# Nanobody replacements at a Synechococcus nucleotidyltransferase domain protein

A tryptophan on a helix was the landmark of this site on the target, a nucleotidyltransferase domain protein from an unclassified Synechococcus. Hydrophobic side chains lay beside it, and a broad acidic surface lay beyond them. All structures and outcomes here came from a structure prediction model, not from measurement, and real binding may differ.

Target sequence: MEPSLERPDQIYLFGSRARGDWDGLSDTDLLVVAANKHLAETWADQVLDSGLAEDVIGLDREAWAQLPKSTSVVWRNAAKVAIPLLAERP

Starting nanobody: QVQLQESGGGLVQPGGSLRLSCAASGRDFELYSMGWFRQAPGKGREFVASIDGLDGSTDYTDSVKGRFTISRDNAKNTMYLQMNNLKPEDTATYYCARVGESRRYGGSPRPYHWGQGTQVTVSS

Predicted starting complex, target first:
């Protein structure tokens, strides 16, 4: 089994919980990064089905890498405040 | 928690037009892909249109292509569905929803976080 097939590259916490401006009624938002769009979508659906988050965004590696250079302030900030939840791979 | 509210439905004659709105509460609206679904009496909800949060790409069910246009105004936290050349078969309750990132091979985007719905009736 390929290590990349047993988990996504990363799952990030983002939104109000990553910014620190959340309360007990705030949604938990997660962002999944994977090697390609198909894998990112597949993992995002699985994370959503697990009940870990109310909203899940899936991005491939290229889309994730381009976020700091996005023309959207909202997307740049999401990337800036995102908190990784998975341990780094050896 | 996000709340979604549709508006703009009504009674219209065949060939007419309506514009539906979906107002979203909460922050970071721009990040989320959104979609429109509809449900005719006695049927399940079916996909109508979606718009991607990252690149703004759109998708439509075949029966509405060329007649319906999905769009969004991120500054107003609002998504729209412009419906032209309406037909009796477009009669349904229309729902907005957040949709998953998946455009599933051969399938529709997966909805979650539904709005309450707005009625569209196309009748002479």

Numbering is sequential along each chain and follows no antibody scheme. At the start, the binder's CDR1 placed Leu31 among target Phe14, Ile57, Val74, Trp75 and Ala78, while CDR2 also met Trp75. CDR3 ran across target Glu41, Asp49, Glu54 and Asp55. Each trial applied replacements to the incumbent, the best design up to that point.

## Trial 1: R27Y, D28L, Y112M

R27Y and D28L in CDR1, with Y112M in CDR3, were predicted to destabilize the complex. They removed the charges that paired with target Asp21 and Arg19, and the tyrosine that hydrogen-bonded to target Asp55. The variant could not be placed reliably, and no single loss could be blamed.

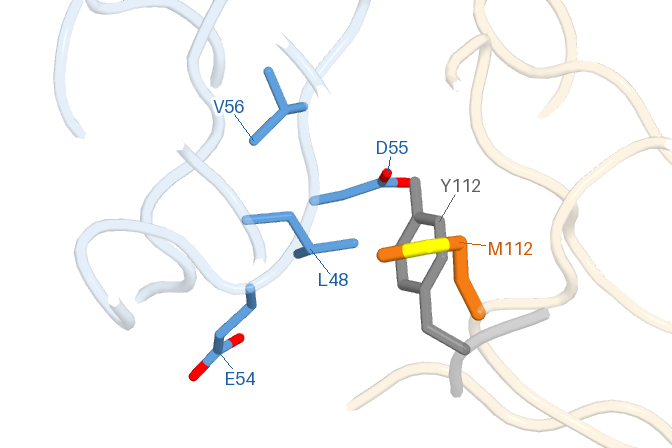
Y112M near target Leu48, Glu54 and Asp55, with the old side chain gray, the new one orange and target residues blue. In every panel, a dashed line is a polar contact in that particular model; only those that persist from model to model count as bonds in the text.

## Trial 2: S102N, R104K, Y105S

The CDR3 replacements S102N, R104K and Y105S left predicted stability about the same. Asn102 stayed against target Glu41 and added a hydrogen bond to Asp45, but Ser105 lost the tyrosine's contact with target His38, and Lys104 found no lasting partner. Gains and losses may have cancelled.

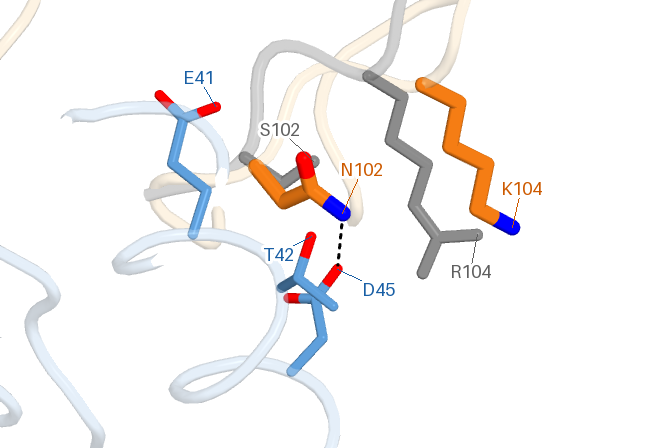
S102N and R104K beside target Glu41, Thr42 and Asp45.

## Trial 3: S102R

S102R alone made no appreciable difference to predicted stability. The serine had rested against target Glu41, whereas the arginine only grazed it. Despite the acidic surroundings, the added positive charge formed no salt bridge.

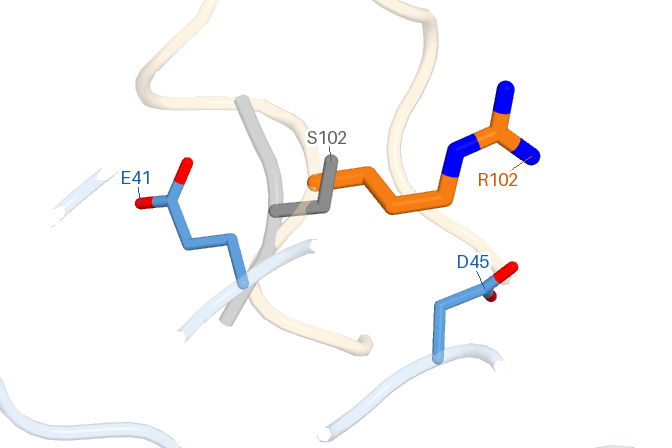
S102R with target Glu41 and Asp45.

## Trial 4: R27S, G53P, E101Q

With R27S, G53P and E101Q, one in each CDR, the complex was predicted to be about as stable as before. Ser27 gave up the salt bridge to target Asp21. Pro53 leaned on target Trp75 in place of glycine's backbone hydrogen bond, and Gln101 hydrogen-bonded to the backbone of target Gly58. The exchange brought no net benefit.

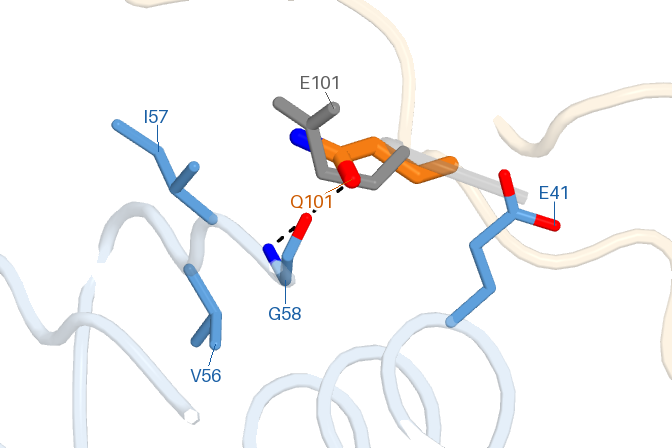
E101Q alongside target Glu41, Ile57 and Gly58.

## Trial 5: L31R, L54Y, R103I

Combining L31R, L54Y and R103I across the CDRs was predicted to destabilize the complex. Both leucines had touched target Trp75, and the backbone of Arg103 had bonded to target Glu41. No dependable arrangement emerged. A charge in Leu31's hydrophobic seat was a plausible cause, though it was not tested separately.

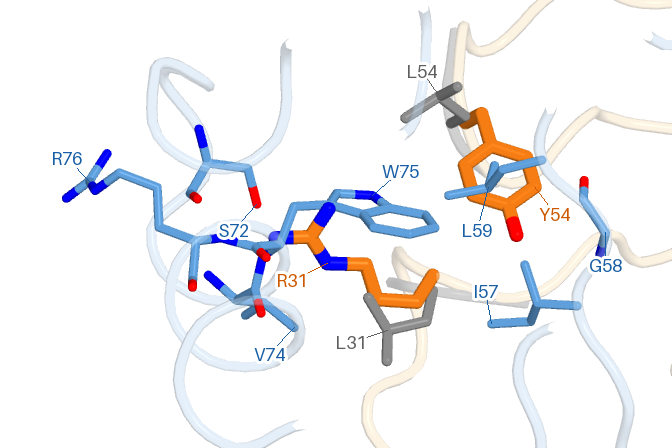
L31R and L54Y, laid onto the incumbent's pose, near target Ile57, Leu59, Val74 and Trp75.

## Trial 6: D28S, L31N, R110K

Destabilization was also predicted for D28S, L31N and R110K. Binder Asp28 had formed a salt bridge with target Arg19, and CDR3's Arg110 another with target Asp49. The new contacts were uncertain, but serine lacks aspartate's charge, and polar asparagine probably suited the hydrophobic patch less than leucine did.

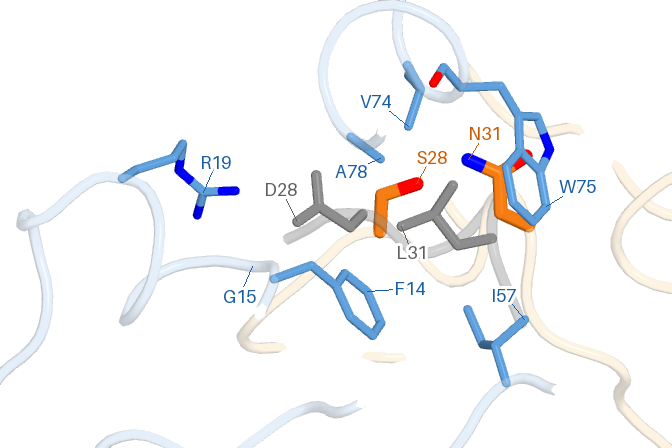
L31N and D28S, superimposed on the incumbent's pose, with target Phe14, Arg19 and Trp75.

## Trial 7: R27T

R27T was predicted to neither stabilize nor destabilize the complex appreciably. The CDR1 arginine had paired with target Asp21 while sitting near the like charge of target Arg19; threonine engaged neither. Attraction and repulsion may have roughly balanced, which would also fit the neutral trial containing R27S.

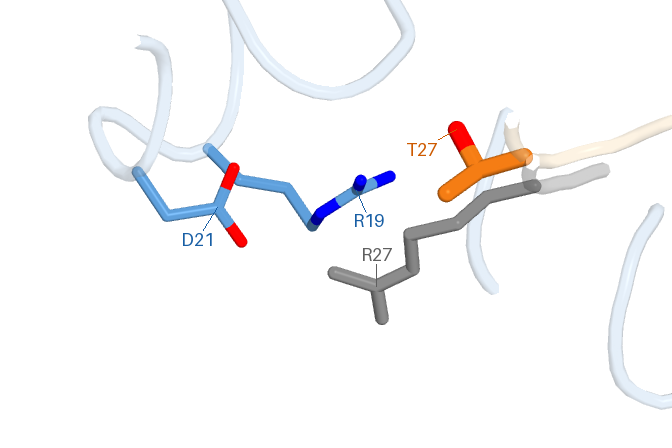
R27T near target Arg19 and Asp21.

## Trial 8: L31I, R103D, Y112H

Together, L31I, R103D and Y112H were predicted to destabilize the complex, leaving its geometry unresolved. Isoleucine reshaped the side chain facing target Phe14 and Val74, aspartate brought negative charge toward target Glu41, and histidine replaced the ring lying on target Leu48 and Asp55. Any of these could have contributed.

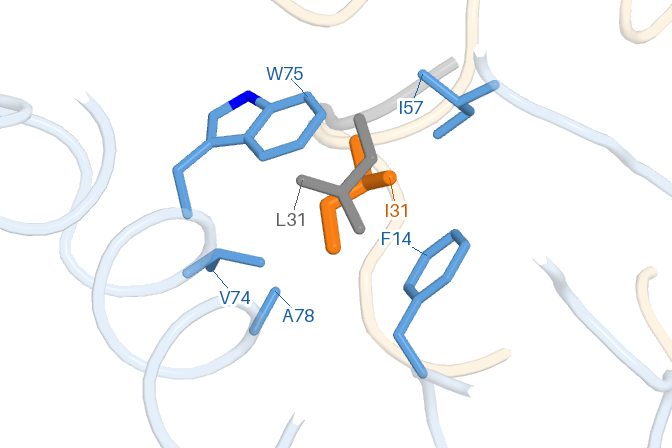
L31I among target Phe14, Ile57, Val74, Trp75 and Ala78.

## Trial 9: Y32H, L54Y, R98M

The prediction for Y32H, L54Y and R98M was a destabilized complex, so the starting design remained the incumbent. CDR1's Tyr32 had hydrogen-bonded to target Asp29, and CDR3's Arg98 had paired with target Asp55. Methionine could not supply that salt bridge, but without a trustworthy structure the cause stayed open.

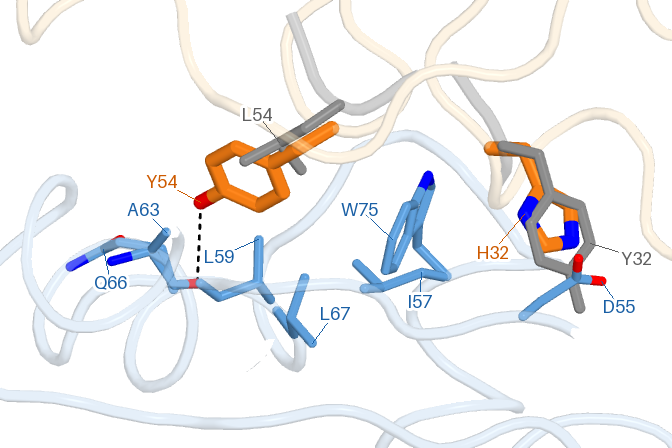
L54Y and Y32H with target Asp55, Ile57, Leu59 and Trp75.

## Trial 10: G53Q, G100S, E101W

G53Q in CDR2, with G100S and E101W in CDR3, was predicted to stabilize the complex, and this variant became the incumbent. Gln53 kept the backbone hydrogen bond to target Trp75 and added packing against Trp75 and Ile57. Ser100 reached target Asp55, where glycine had made no lasting contact. Trp101 lay against target Glu41, whereas glutamate had met Ile57 and Gly58.

The binder also shifted: its Arg98 gained a salt bridge to target Asp27, while its Leu31 left target Ile57. Filling space beside the glycines and removing a negative charge near an acidic surface may both have helped, but the credit could not be divided.

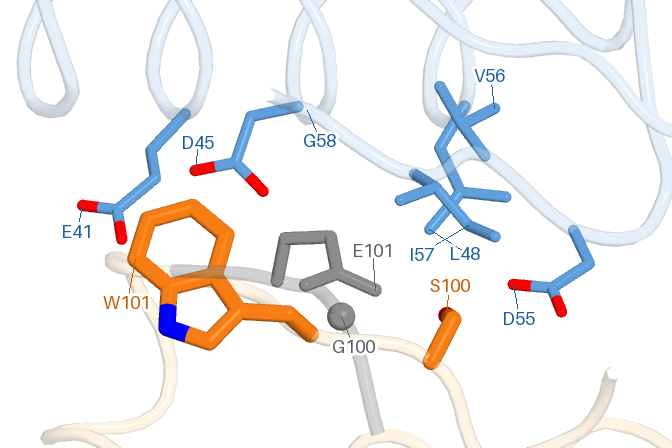
E101W and G100S near target Glu41, Asp45, Asp55 and Ile57.

## Trial 11: Y112F

Y112F was predicted to stabilize the complex further and was carried forward. The CDR3 ring still lay against target Glu54 and Asp55, but its hydrogen bond to Asp55 was gone. That aspartate instead gained a hydrogen bond from binder Gln53 and a salt bridge with binder Arg98, while binder Tyr32 lost contact with target Asp29. Removing the hydroxyl may have freed Asp55 for better partners.

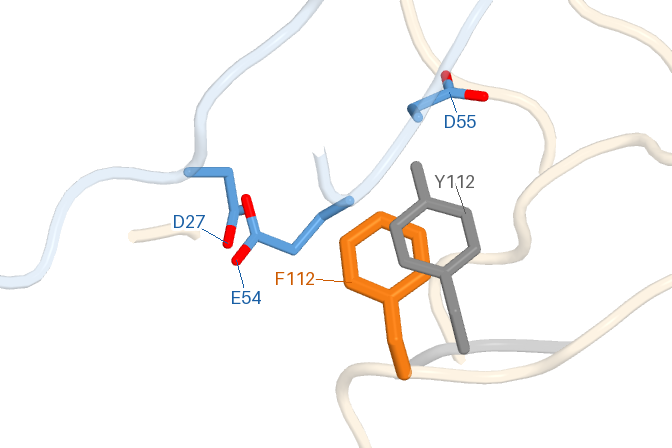
Y112F beside target Asp27, Glu54 and Asp55.

## Trial 12: L54Y, S102T, R103W

Relative to the new incumbent, L54Y, S102T and R103W were predicted to destabilize the complex. Tyr54 retained target Leu59 and Trp75 but traded Ile57 for Ala63. In CDR3, Thr102 and Trp103 lost their predecessors' hydrogen bonds to target Asp45. The tryptophan's new packing against target Glu41 and Asp45 apparently did not compensate.

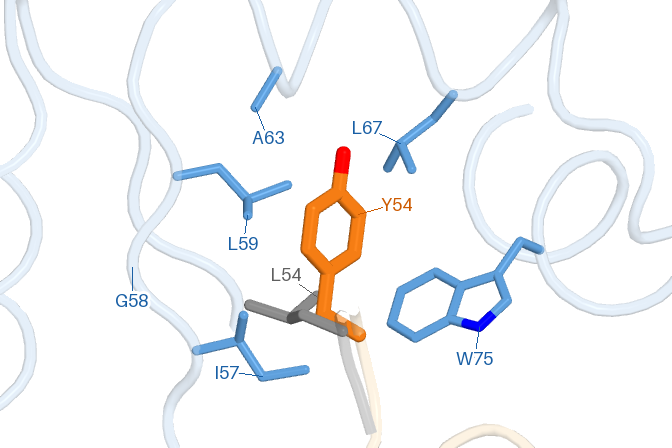
L54Y among target Ile57, Leu59, Ala63 and Trp75.

## Trial 13: L54F, R98E, H113L

L54F, R98E and H113L were predicted to destabilize the complex severely. By then, binder Arg98 bridged target Asp27, Asp29 and Asp55, and CDR3's His113 hydrogen-bonded to Asp27. No credible placement was found. Repulsion between Glu98 and that acidic cluster was a likely contributor, although the accompanying replacements could also have mattered.

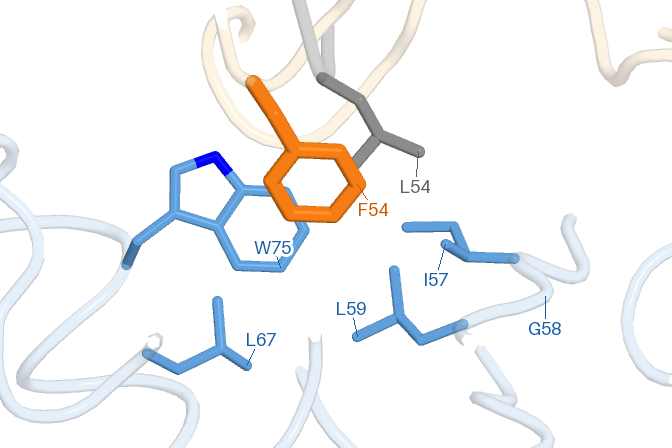
L54F near target Ile57, Leu59, Leu67 and Trp75.

## Trial 14: L31I

On its own, L31I was predicted to destabilize the complex greatly. Isoleucine kept contact with target Phe14 and Trp75 but lost Val74 and Ala78, and binder Gln53 lost its hydrogen bond to target Asp55. Leucine and isoleucine are alike in size and hydrophobicity, but isoleucine branches nearer the backbone. The patch therefore seemed to select for shape as well as nonpolar character.

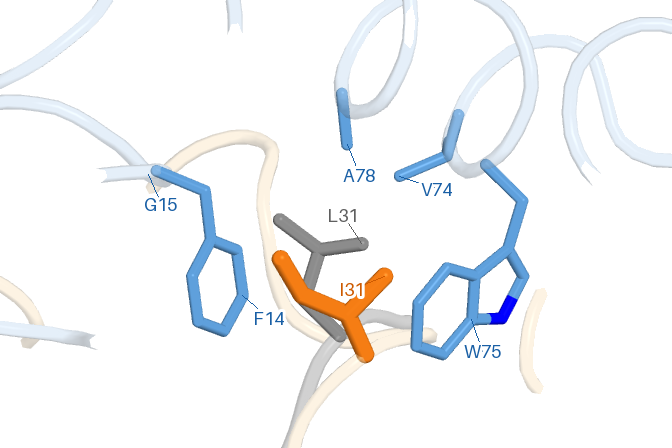
L31I with target Phe14, Val74, Trp75 and Ala78.

## Trial 15: R110I

A less stable complex was predicted for R110I. In the incumbent, this CDR3 arginine lay against target Leu48, which the shorter isoleucine scarcely reached. Binder Leu54 also lost target Ile57 and Leu59, and binder Arg98 lost target Asp29, despite new hydrogen bonds elsewhere. Arginine may have helped hold the binder's overall position.

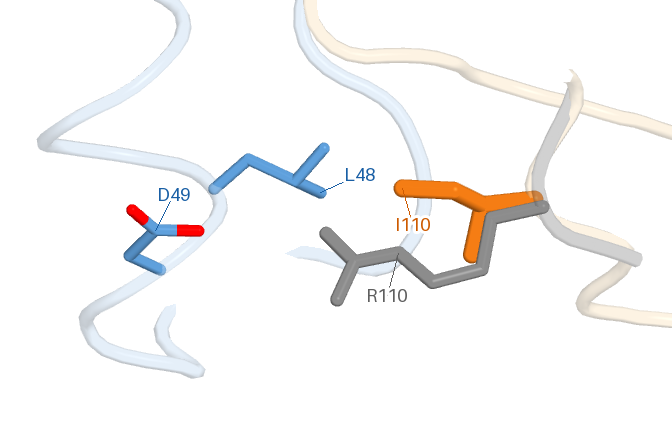
R110I beside target Leu48 and Asp49.

## Trial 16: R27I, L31K, S100D

Strong destabilization was predicted when R27I, L31K and S100D were combined. The variant's contacts could not be assigned with confidence. Lysine put a charge where leucine had met the hydrophobic patch, and Asp100 replaced a serine touching target Leu48, near acidic residues. Both looked more costly than losing Arg27, whose replacement by threonine had been tolerated earlier.

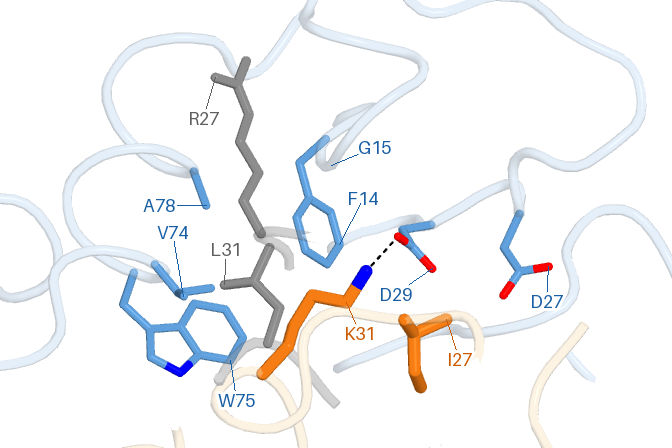
L31K and R27I with target Phe14, Asp27, Asp29, Val74 and Trp75.

## Trial 17: S102R

Applied to this incumbent, S102R was predicted to stabilize the complex and was kept. Serine had hydrogen-bonded to target Asp45; arginine lay along Asp45 and reached Asp49 to form a salt bridge. Binder Arg104 gained contacts with target His38 and Glu41, while binder Trp101 left Glu41.

The same replacement had been neutral in trial 3, when position 102 sat by target Glu41. The intervening replacements had probably moved the loop enough to bring Asp49 within reach.

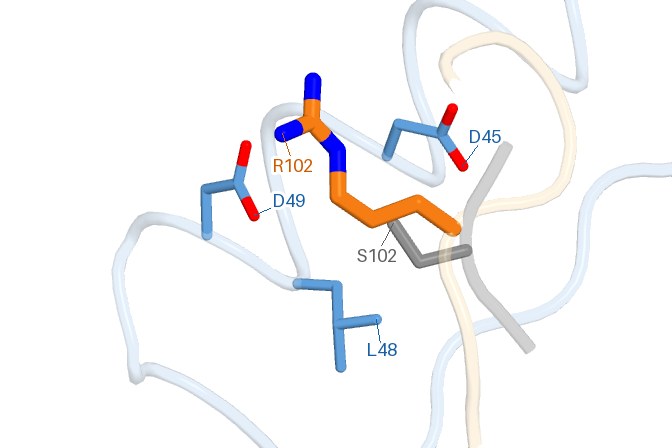
S102R alongside target Asp45, Leu48 and Asp49.

## Trial 18: L31I, G106D, P109Y

L31I with the CDR3 replacements G106D and P109Y was predicted to destabilize the complex sharply, and no reliable structure resulted. Neither Gly106 nor Pro109 had held a target contact, though they may have shaped the loop. Given its effect alone, L31I could have been enough to explain the loss.

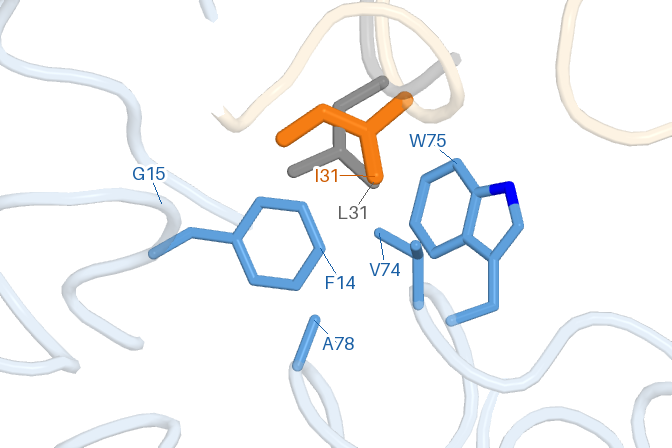
L31I near target Phe14, Gly15, Val74, Trp75 and Ala78.

## The final design: G53Q, G100S, E101W, S102R, Y112F

The best design came from trial 17 and retained the replacements from trials 10 and 11. Its complex was predicted to be far more stable than the starting one, although confidence in the modelled interface was only moderate.

Final nanobody: QVQLQESGGGLVQPGGSLRLSCAASGRDFELYSMGWFRQAPGKGREFVASIDQLDGSTDYTDSVKGRFTISRDNAKNTMYLQMNNLKPEDTATYYCARVSWRRRYGGSPRPFHWGQGTQVTVSS

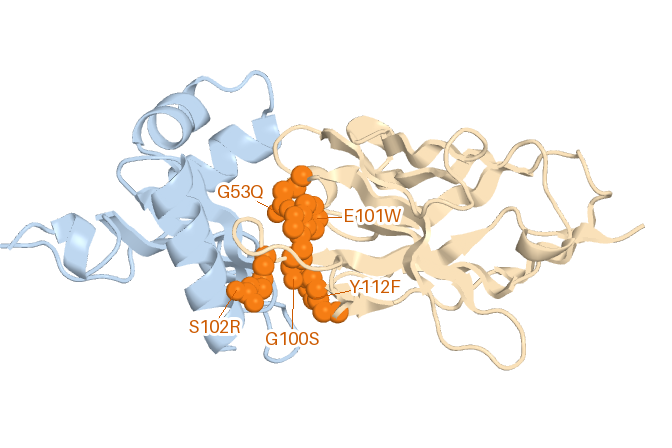
The whole final complex, with the target pale blue, the binder pale orange and side chains that differ from the start as orange spheres.

## What this target wants from a binder

The predictions favored leucine at binder position 31, fitted against target Phe14, Val74, Trp75 and Ala78. Every variant that changed it fared worse, although only isoleucine was tested alone. Binder Gln53 and Leu54 extended the packing over target Trp75 and Ile57. Aromatic residues at 54 appeared only in destabilizing combinations, so the evidence against them was indirect.

On the acidic surface, the predictions favored long, positive side chains within reach of a carboxylate: Arg98 facing target Asp27, Asp29 and Asp55, and Arg102 facing target Asp49 once the binder had shifted. Phenylalanine was preferred to tyrosine at 112, and arginine to isoleucine at 110. Ser100 and Trp101 arrived with Gln53 and were never assessed individually, and Trp101 ended without a steady contact. Position 27 tolerated small polar residues in the starting design.

The predictions argued most clearly against altering Leu31. On the weaker evidence of combined replacements, they also discouraged removing the charge of binder Asp28 or Arg98, or placing acidic side chains at binder positions 98, 100 or 103.